# Mutating an antibody Fv against a DUF7448 domain-containing protein

Target, a DUF7448 domain-containing protein: MVVEMADIKEILGKTIWSIDGLESGSEEFTFRFSDGCSIKFLHYQDCCEDVYVNDVCGYALDLVGFPLLVAREADGQQDPVDADSYTWTFYEFATNKGSVTVRWLGISNGYYSEAVDYNFSSASEVAA

Starting Fv, numbered sequentially along each chain: VH: EVQLVESGGVLVKPGGSLKLSCAASGFTIKDYYMSWVRQTPEKRLEWVATIFPESGITYYTDDVKGRFTVSRDNARNNLFLQMSHLRSEDTGIYYCSRYSDHYTMEFWGRGTTLTVSS VL: DIQMTQSPTSLSVSVGETVTITCRISENKISPFAWYQQKEGKSPQLLVYAVDYLADGVPSRFSGSGSGTQYSLKINSLQSEDFGNYYCQHDLMDSSTFGGGTKVEIK

A model of the two together, with the target as the first chain:
């Protein structure tokens, strides 16, 4: 069951067991938590926009096995992009071991969403 | 302090059934991830199954799905592995283990030896 | 399917030498990674967790490292009590994989 999550800060204090797809060029990535819950970061496609992970700063292994101390949408440098419309979206995640910043780029002709979406799956969706 | 003692390993014929026990002391088993791991005669370590804290969600390696069942008795602090349709490739030393707070197998029992042979 | 290759399969070394054992994972899945030592006739014992943290009581001559698809265990100035078998482990929440093992024996 996909549960609508109002604020990414609701994952604070959870411990990531595994991360899938967190690398440059990815169109989605997933945190799987030790309690069996997960959160997937993605873009629900409308048409002709491109929304993807542009780069990842930090070592993603530093996020695994320790409680999240930071989970937020962050402010960052708005590098110019040669496109009709673009949006940079920044996330910051951190544990006692280290921190990671994920920078998403969305580009379009100005008529489509360039935002990053996410959905939360509860522990009841973990296969036995 | 933390102790894990496996028992029940014996010689069994192919197709047979057997239940292994793991007696835990020094902690409450329902609060931790616990696993069964077996070691083949060739000394390879093979994960068999894991049971989650509280919920008791279980996962199995593909090789044993439908044949093995992990369970626990929280009142007696025992973990079990019920095995059926045993094959010669199930032969090995079976360890129970408890995970740490950092999701690695920190404590291991002494093991119990299962031999599946004609 | 995640496959893990541990190398070398065996090492014949002298006390005081430096040893490196490597594990490679077929896919870049970021999850808990550990190393275990098993001495003859004993059960496995945790050496390294979370890639590079030493378990309690493990001497500082041991160290772990790695990222992505490659992980290593290093033993600086190997001691006589370090002979035995070594295993890596990559643990996803719903499955776990051990390396094939490395036997470290006296030359």

Every structure and binding outcome here is computed by a prediction model, not measured.

## Around target Trp17 and Phe66

Round 1. Mutating heavy tyrosine 33 to serine and heavy tyrosine 103 to tryptophan likely makes a looser binder than the starting design. Heavy Tyr33, in CDR1, rests against target Trp17 and Ser34 and hydrogen-bonds to the latter's backbone, whereas the short serine holds no lasting contact. In heavy CDR3, tryptophan still meets target Trp17 and Ser34, but gives up Thr15, Gly65 and a hydrogen bond to Ser34. Either mutation could be responsible, and neither is kept.

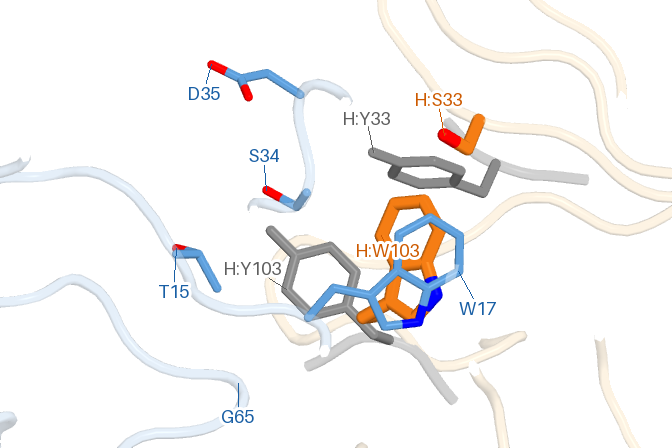
Heavy tyrosine 33 to serine and tyrosine 103 to tryptophan, with old side chains gray, new ones orange, and target Thr15, Trp17, Ser34, Asp35 and Gly65 blue. Each close-up shows one of several predicted models, with close polar atoms joined by dashes; some don't hold up in repeat predictions, and the text doesn't count them.

Round 2. Quick pass on light leucine 92 to glycine: it seems to help predicted binding. Both residues only graze target Trp17 and Ser18 from light CDR3. Elsewhere, heavy His102 loses its hydrogen bond to target Gly65 and light Ser31 eases off target Ser18, so the contacts do not explain the gain. This design becomes the current lead.

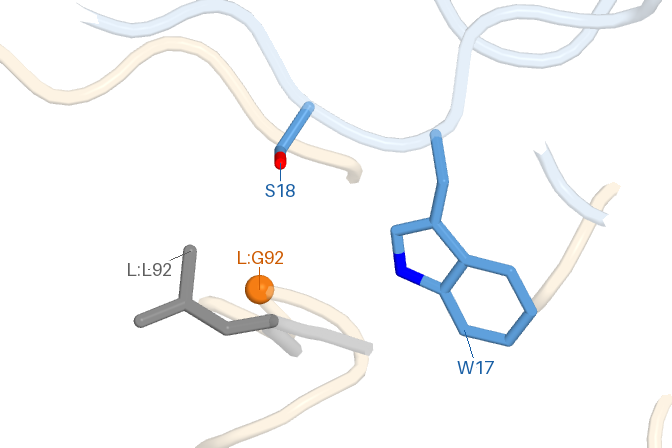
Light leucine 92 to glycine, beside target Trp17 and Ser18.

Round 3. Computationally, the Fv carrying heavy histidine 102 to arginine binds comparably to the current lead. This CDR3 histidine skims target Gly65 and Phe66, while the longer arginine lies against the Phe66 ring. Lost contacts elsewhere, including those from the light chain to target Lys97 and Leu61, may offset that packing. Histidine stays.

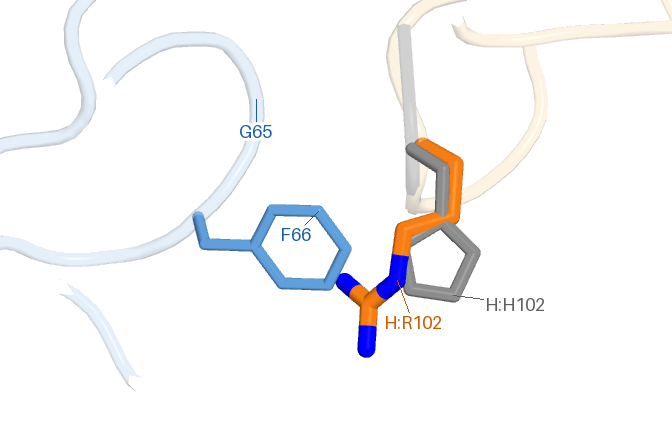
Heavy histidine 102 to arginine, with target Gly65 and Phe66.

Round 4 looks at heavy glycine 56 to tyrosine with light proline 32 to phenylalanine. Predicted call: reduces binding. The glycine, in heavy CDR2, just reaches target Val126, and tyrosine finds no stable partner. In light CDR1, phenylalanine keeps proline's contacts with target Trp17 and Val64 and adds Gly65, but heavy Tyr103 loses its packing against target Trp17 and Gly65. The larger ring may crowd a shared surface, though the mutations are not tested separately. Both are dropped.

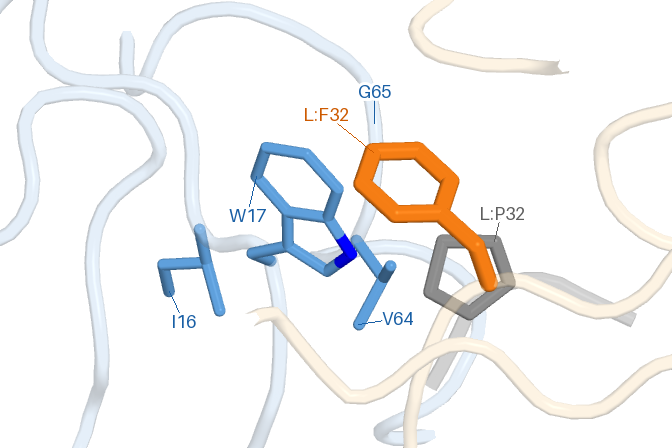
Light proline 32 to phenylalanine, with target Ile16, Trp17, Val64 and Gly65.

## Light CDR1 along a target strand

Round 5. Light isoleucine 30 to methionine likely leaves binding neither tighter nor looser than in the current lead. Both residues form a backbone-to-backbone hydrogen bond with target Ile19 and nestle against its side chain and the target's helical Ala60 and Leu61. This nonpolar patch appears to accept a branched or an unbranched hydrophobic residue. Isoleucine is retained.

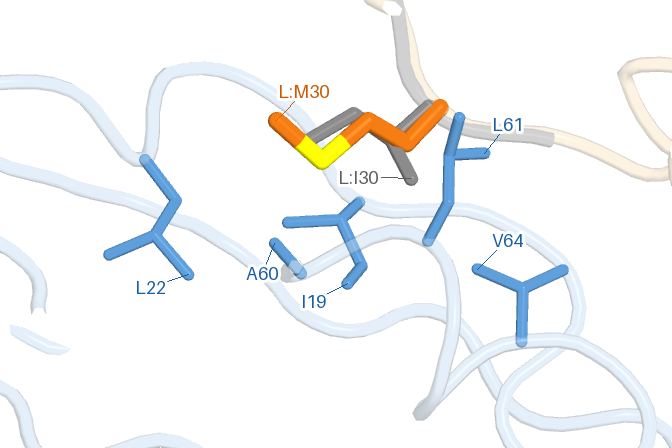
Light isoleucine 30 to methionine, among target Ile19, Leu22, Ala60, Leu61 and Val64.

Round 6. A quick pass on light lysine 29 to arginine suggests no change in predicted binding. Arginine preserves lysine's salt bridge to target Asp20 and adds packing there, but its positive charge sits close to target Arg32. Extra contact and repulsion may cancel, and lysine stays.

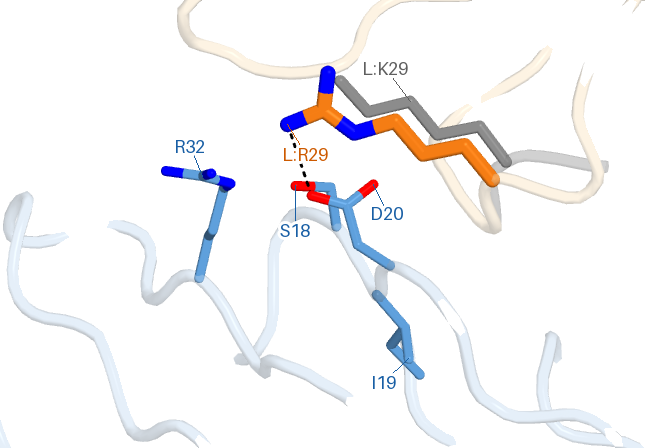
Light lysine 29 to arginine, near target Ser18, Ile19, Asp20 and Arg32.

## The CDR3 loops at target Trp17

Round 7. In the computation, heavy tyrosine 99 to histidine gives less favorable binding than the current lead. Tyrosine presses against target Trp17, which the smaller, more polar histidine hardly reaches. Heavy His102 regains its hydrogen bond to target Gly65, apparently without making up the difference. Covering the tryptophan's broad ring seems important here, and the mutation is discarded.

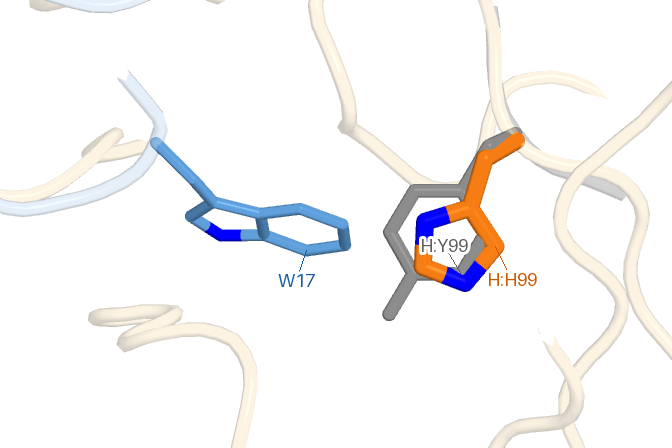
Heavy tyrosine 99 to histidine, beside target Trp17.

Round 8 turns to heavy tyrosine 103 to histidine. Predicted call: no real effect on binding. Histidine keeps tyrosine's contacts with target Thr15, Trp17 and Ser34 while letting go of Gly65. Unlike in the previous round, the smaller ring still packs against the tryptophan, which may help it pass. The current lead is unchanged.

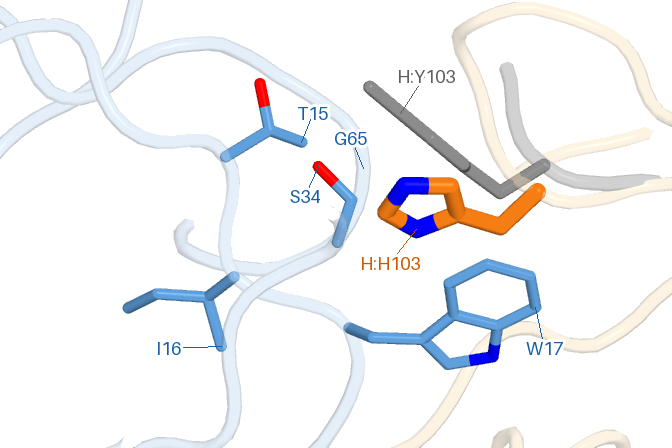
Heavy tyrosine 103 to histidine, with target Thr15, Trp17, Ser34 and Gly65.

Round 9. Heavy glycine 56 to leucine plus light aspartate 91 to tyrosine is predicted to make a far looser binder than the current lead. Beforehand, the glycine only brushes target Val126, while light Asp91 lies against target Trp17 and hydrogen-bonds to it through its own backbone. Afterward, the Fv cannot be placed reliably on the target, so no new contacts can be read. Added bulk beside target Trp17 is one possible cause, and loss of a flexible loop glycine is another. Neither mutation goes forward.

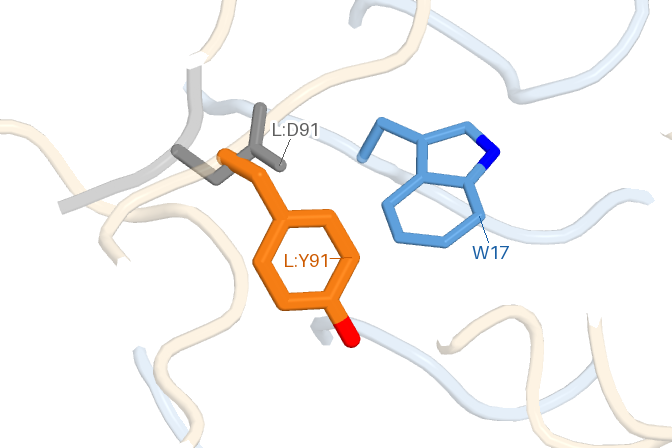
Light aspartate 91 to tyrosine, beside target Trp17.

## Light CDR1 and the heavy loops

Round 10. Quick pass on light asparagine 28 to aspartate: it seems binding-neutral in the model. Asparagine hydrogen-bonds to target Glu23, and aspartate replaces that bond with neighboring negative charges. The swap looks chemically unfavorable, so this contact probably contributes little. Asparagine stays.

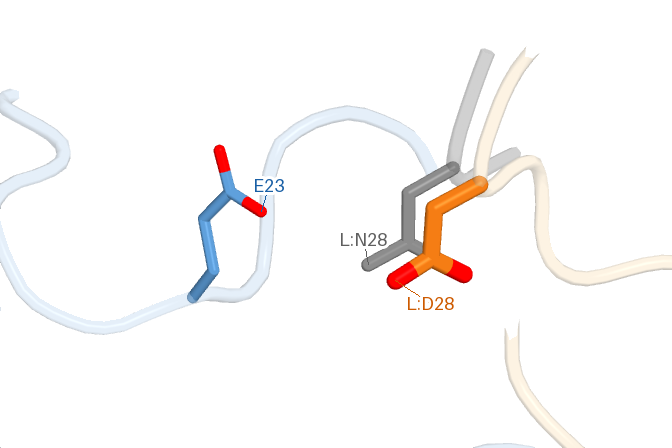
Light asparagine 28 to aspartate, near target Glu23.

Round 11. Computationally, the Fv carrying heavy tyrosine 99 to leucine and light isoleucine 30 to glutamine binds far less favorably than the current lead. Leucine still meets target Trp17, and glutamine keeps the backbone bond to target Ile19 and the packing against Ile19, Ala60 and Leu61. Heavy Tyr33 loses its packing against target Ser34, but the contacts alone hardly explain so large a drop. Removing an aromatic partner from the tryptophan, putting a polar amide on a nonpolar patch, or both may be costly. The pair is dropped.

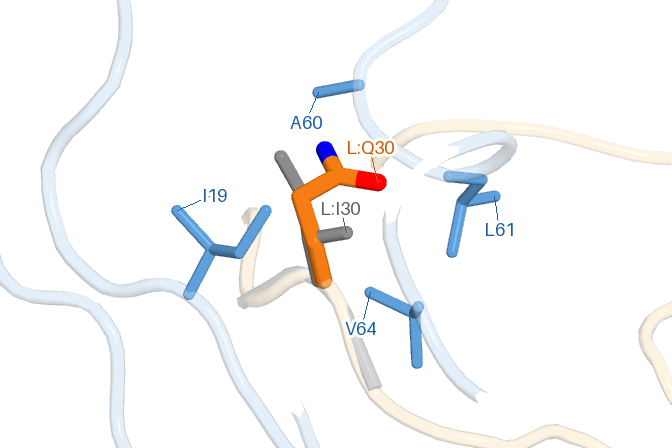
Light isoleucine 30 to glutamine, among target Ile19, Ala60, Leu61 and Val64.

Round 12. Heavy glutamate 54 to aspartate is expected to make binding neither tighter nor looser than in the current lead. Neither acid makes lasting contact with the target from this CDR2 position, and the charge is conserved, which fits a neutral result. The current lead stands.

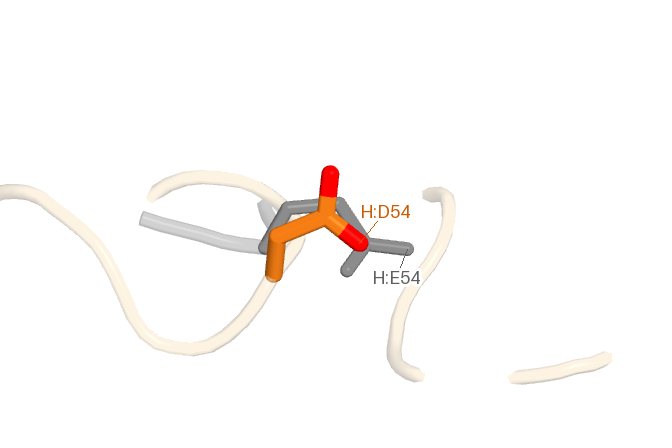
Heavy glutamate 54 to aspartate, with no target residue close enough to draw.

Round 13. Quick pass on heavy glutamate 54 to aspartate together with light serine 31 to alanine: the pair seems to help predicted binding. Heavy Asp54 again has no stable partner. Light Ser31 only skirts target Trp17, Ser18, Leu61 and Val64, whereas alanine settles against Ser18. Since the aspartate is neutral alone, alanine probably supplies the gain, perhaps because a methyl group is easier to bury than a hydroxyl. The gain comes despite light Ala50 and Asp52 losing their hydrogen bond and salt bridge to target Lys97. Both mutations enter the current lead.

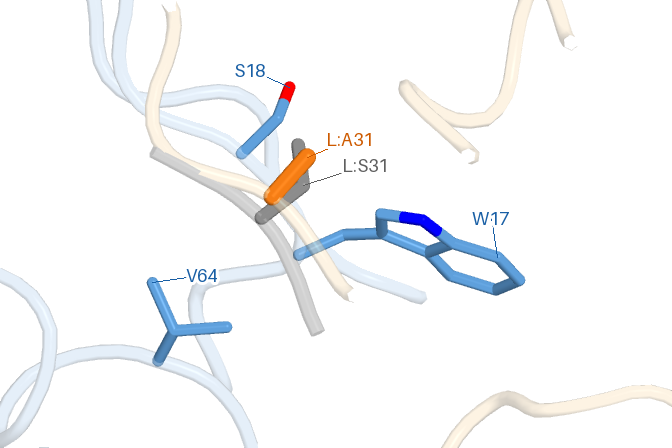
Light serine 31 to alanine, with target Trp17, Ser18 and Val64.

## Beside target Ser34 and Ser18

Round 14. As modelled, the Fv with heavy tyrosine 103 to valine binds about as well as the current lead. Valine keeps contact with target Trp17 but gives up Thr15, Ser34 and Gly65. Neighbors may compensate, as heavy Tyr33 gains a hydrogen bond to the backbone of target Asp35 and heavy His102 engages target Gly65 and Phe66. An aromatic ring seems dispensable here, although tyrosine stays.

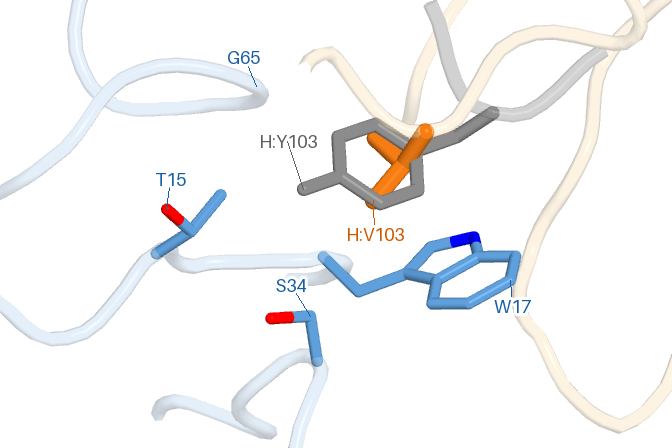
Heavy tyrosine 103 to valine, with target Thr15, Trp17, Ser34 and Gly65.

Round 15 looks at heavy tyrosine 33 to histidine. Predicted call: enhances binding. Unlike the serine of round 1, histidine offers both a ring and a hydrogen-bond donor, preserving the packing against target Trp17 and Ser34 and the bond to the Ser34 backbone. Heavy Phe52 now reaches target Ser34 and heavy His102 engages target Gly65 and Phe66, while heavy Tyr103 leaves target Gly65. The smaller ring may let neighboring loops settle better. The mutation joins the current lead.

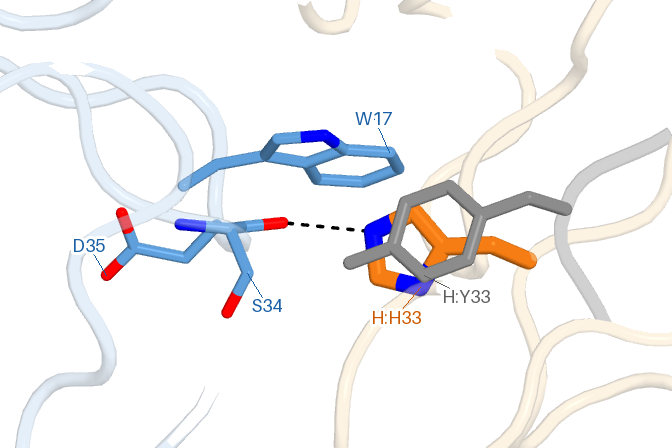
Heavy tyrosine 33 to histidine, with target Trp17, Ser34 and Asp35.

Round 16. Light glycine 92 to histidine leaves predicted binding level with the current lead. Where glycine makes only glancing contact, histidine leans on target Ser18 and hydrogen-bonds to target Asp20, with no net benefit. Since this larger residue matches glycine, small size alone is unlikely to explain round 2; the polar surroundings may simply suit leucine poorly. Glycine is kept.

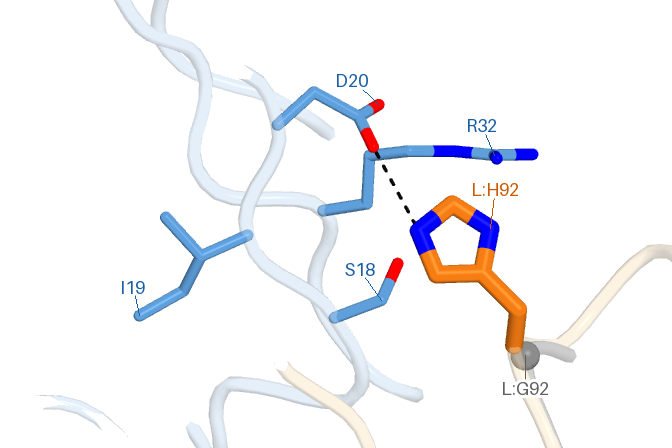
Light glycine 92 to histidine, near target Ser18, Ile19, Asp20 and Arg32.

## The whole interface

The best design comes from round 15 and is predicted to bind far better than the start. It carries light leucine 92 to glycine, light serine 31 to alanine, heavy glutamate 54 to aspartate and heavy tyrosine 33 to histidine.

Final Fv: VH: EVQLVESGGVLVKPGGSLKLSCAASGFTIKDYHMSWVRQTPEKRLEWVATIFPDSGITYYTDDVKGRFTVSRDNARNNLFLQMSHLRSEDTGIYYCSRYSDHYTMEFWGRGTTLTVSS VL: DIQMTQSPTSLSVSVGETVTITCRISENKIAPFAWYQQKEGKSPQLLVYAVDYLADGVPSRFSGSGSGTQYSLKINSLQSEDFGNYYCQHDGMDSSTFGGGTKVEIK

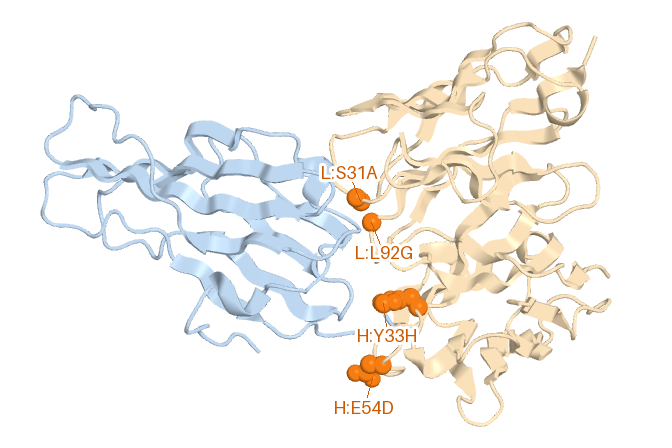
The final complex, with the target pale blue, the binder pale orange and side chains that differ from the start as orange spheres.

The predictions favor a binder that surrounds target Trp17, here with heavy His33, Tyr99 and Tyr103 and light Pro32, Asp91 and Met93. Heavy 99 does best with tyrosine, and heavy 33 with a compact ring that can hydrogen-bond to the backbone of target Ser34. Heavy 103 is more permissive, accepting histidine or valine.

Beside this center, they favor a hydrophobic residue at light 30 against target Ile19, Ala60 and Leu61, alanine over serine at light 31, and glycine or histidine over leucine at light 92. Heavy His102 and light Ala50 and Tyr53 cover target Phe66. Light Lys29, Asp52 and Asp94 form salt bridges with target Asp20, Lys97 and Arg32, respectively, though no round isolates their worth.

The clearest thing to avoid is weakening the contact between heavy 99 and target Trp17. Serine at heavy 33, tryptophan at heavy 103, leucine at heavy 99, glutamine at light 30, and bulky residues at heavy 56, light 32 or light 91 are also suspect, but each is disfavored only as part of a pair.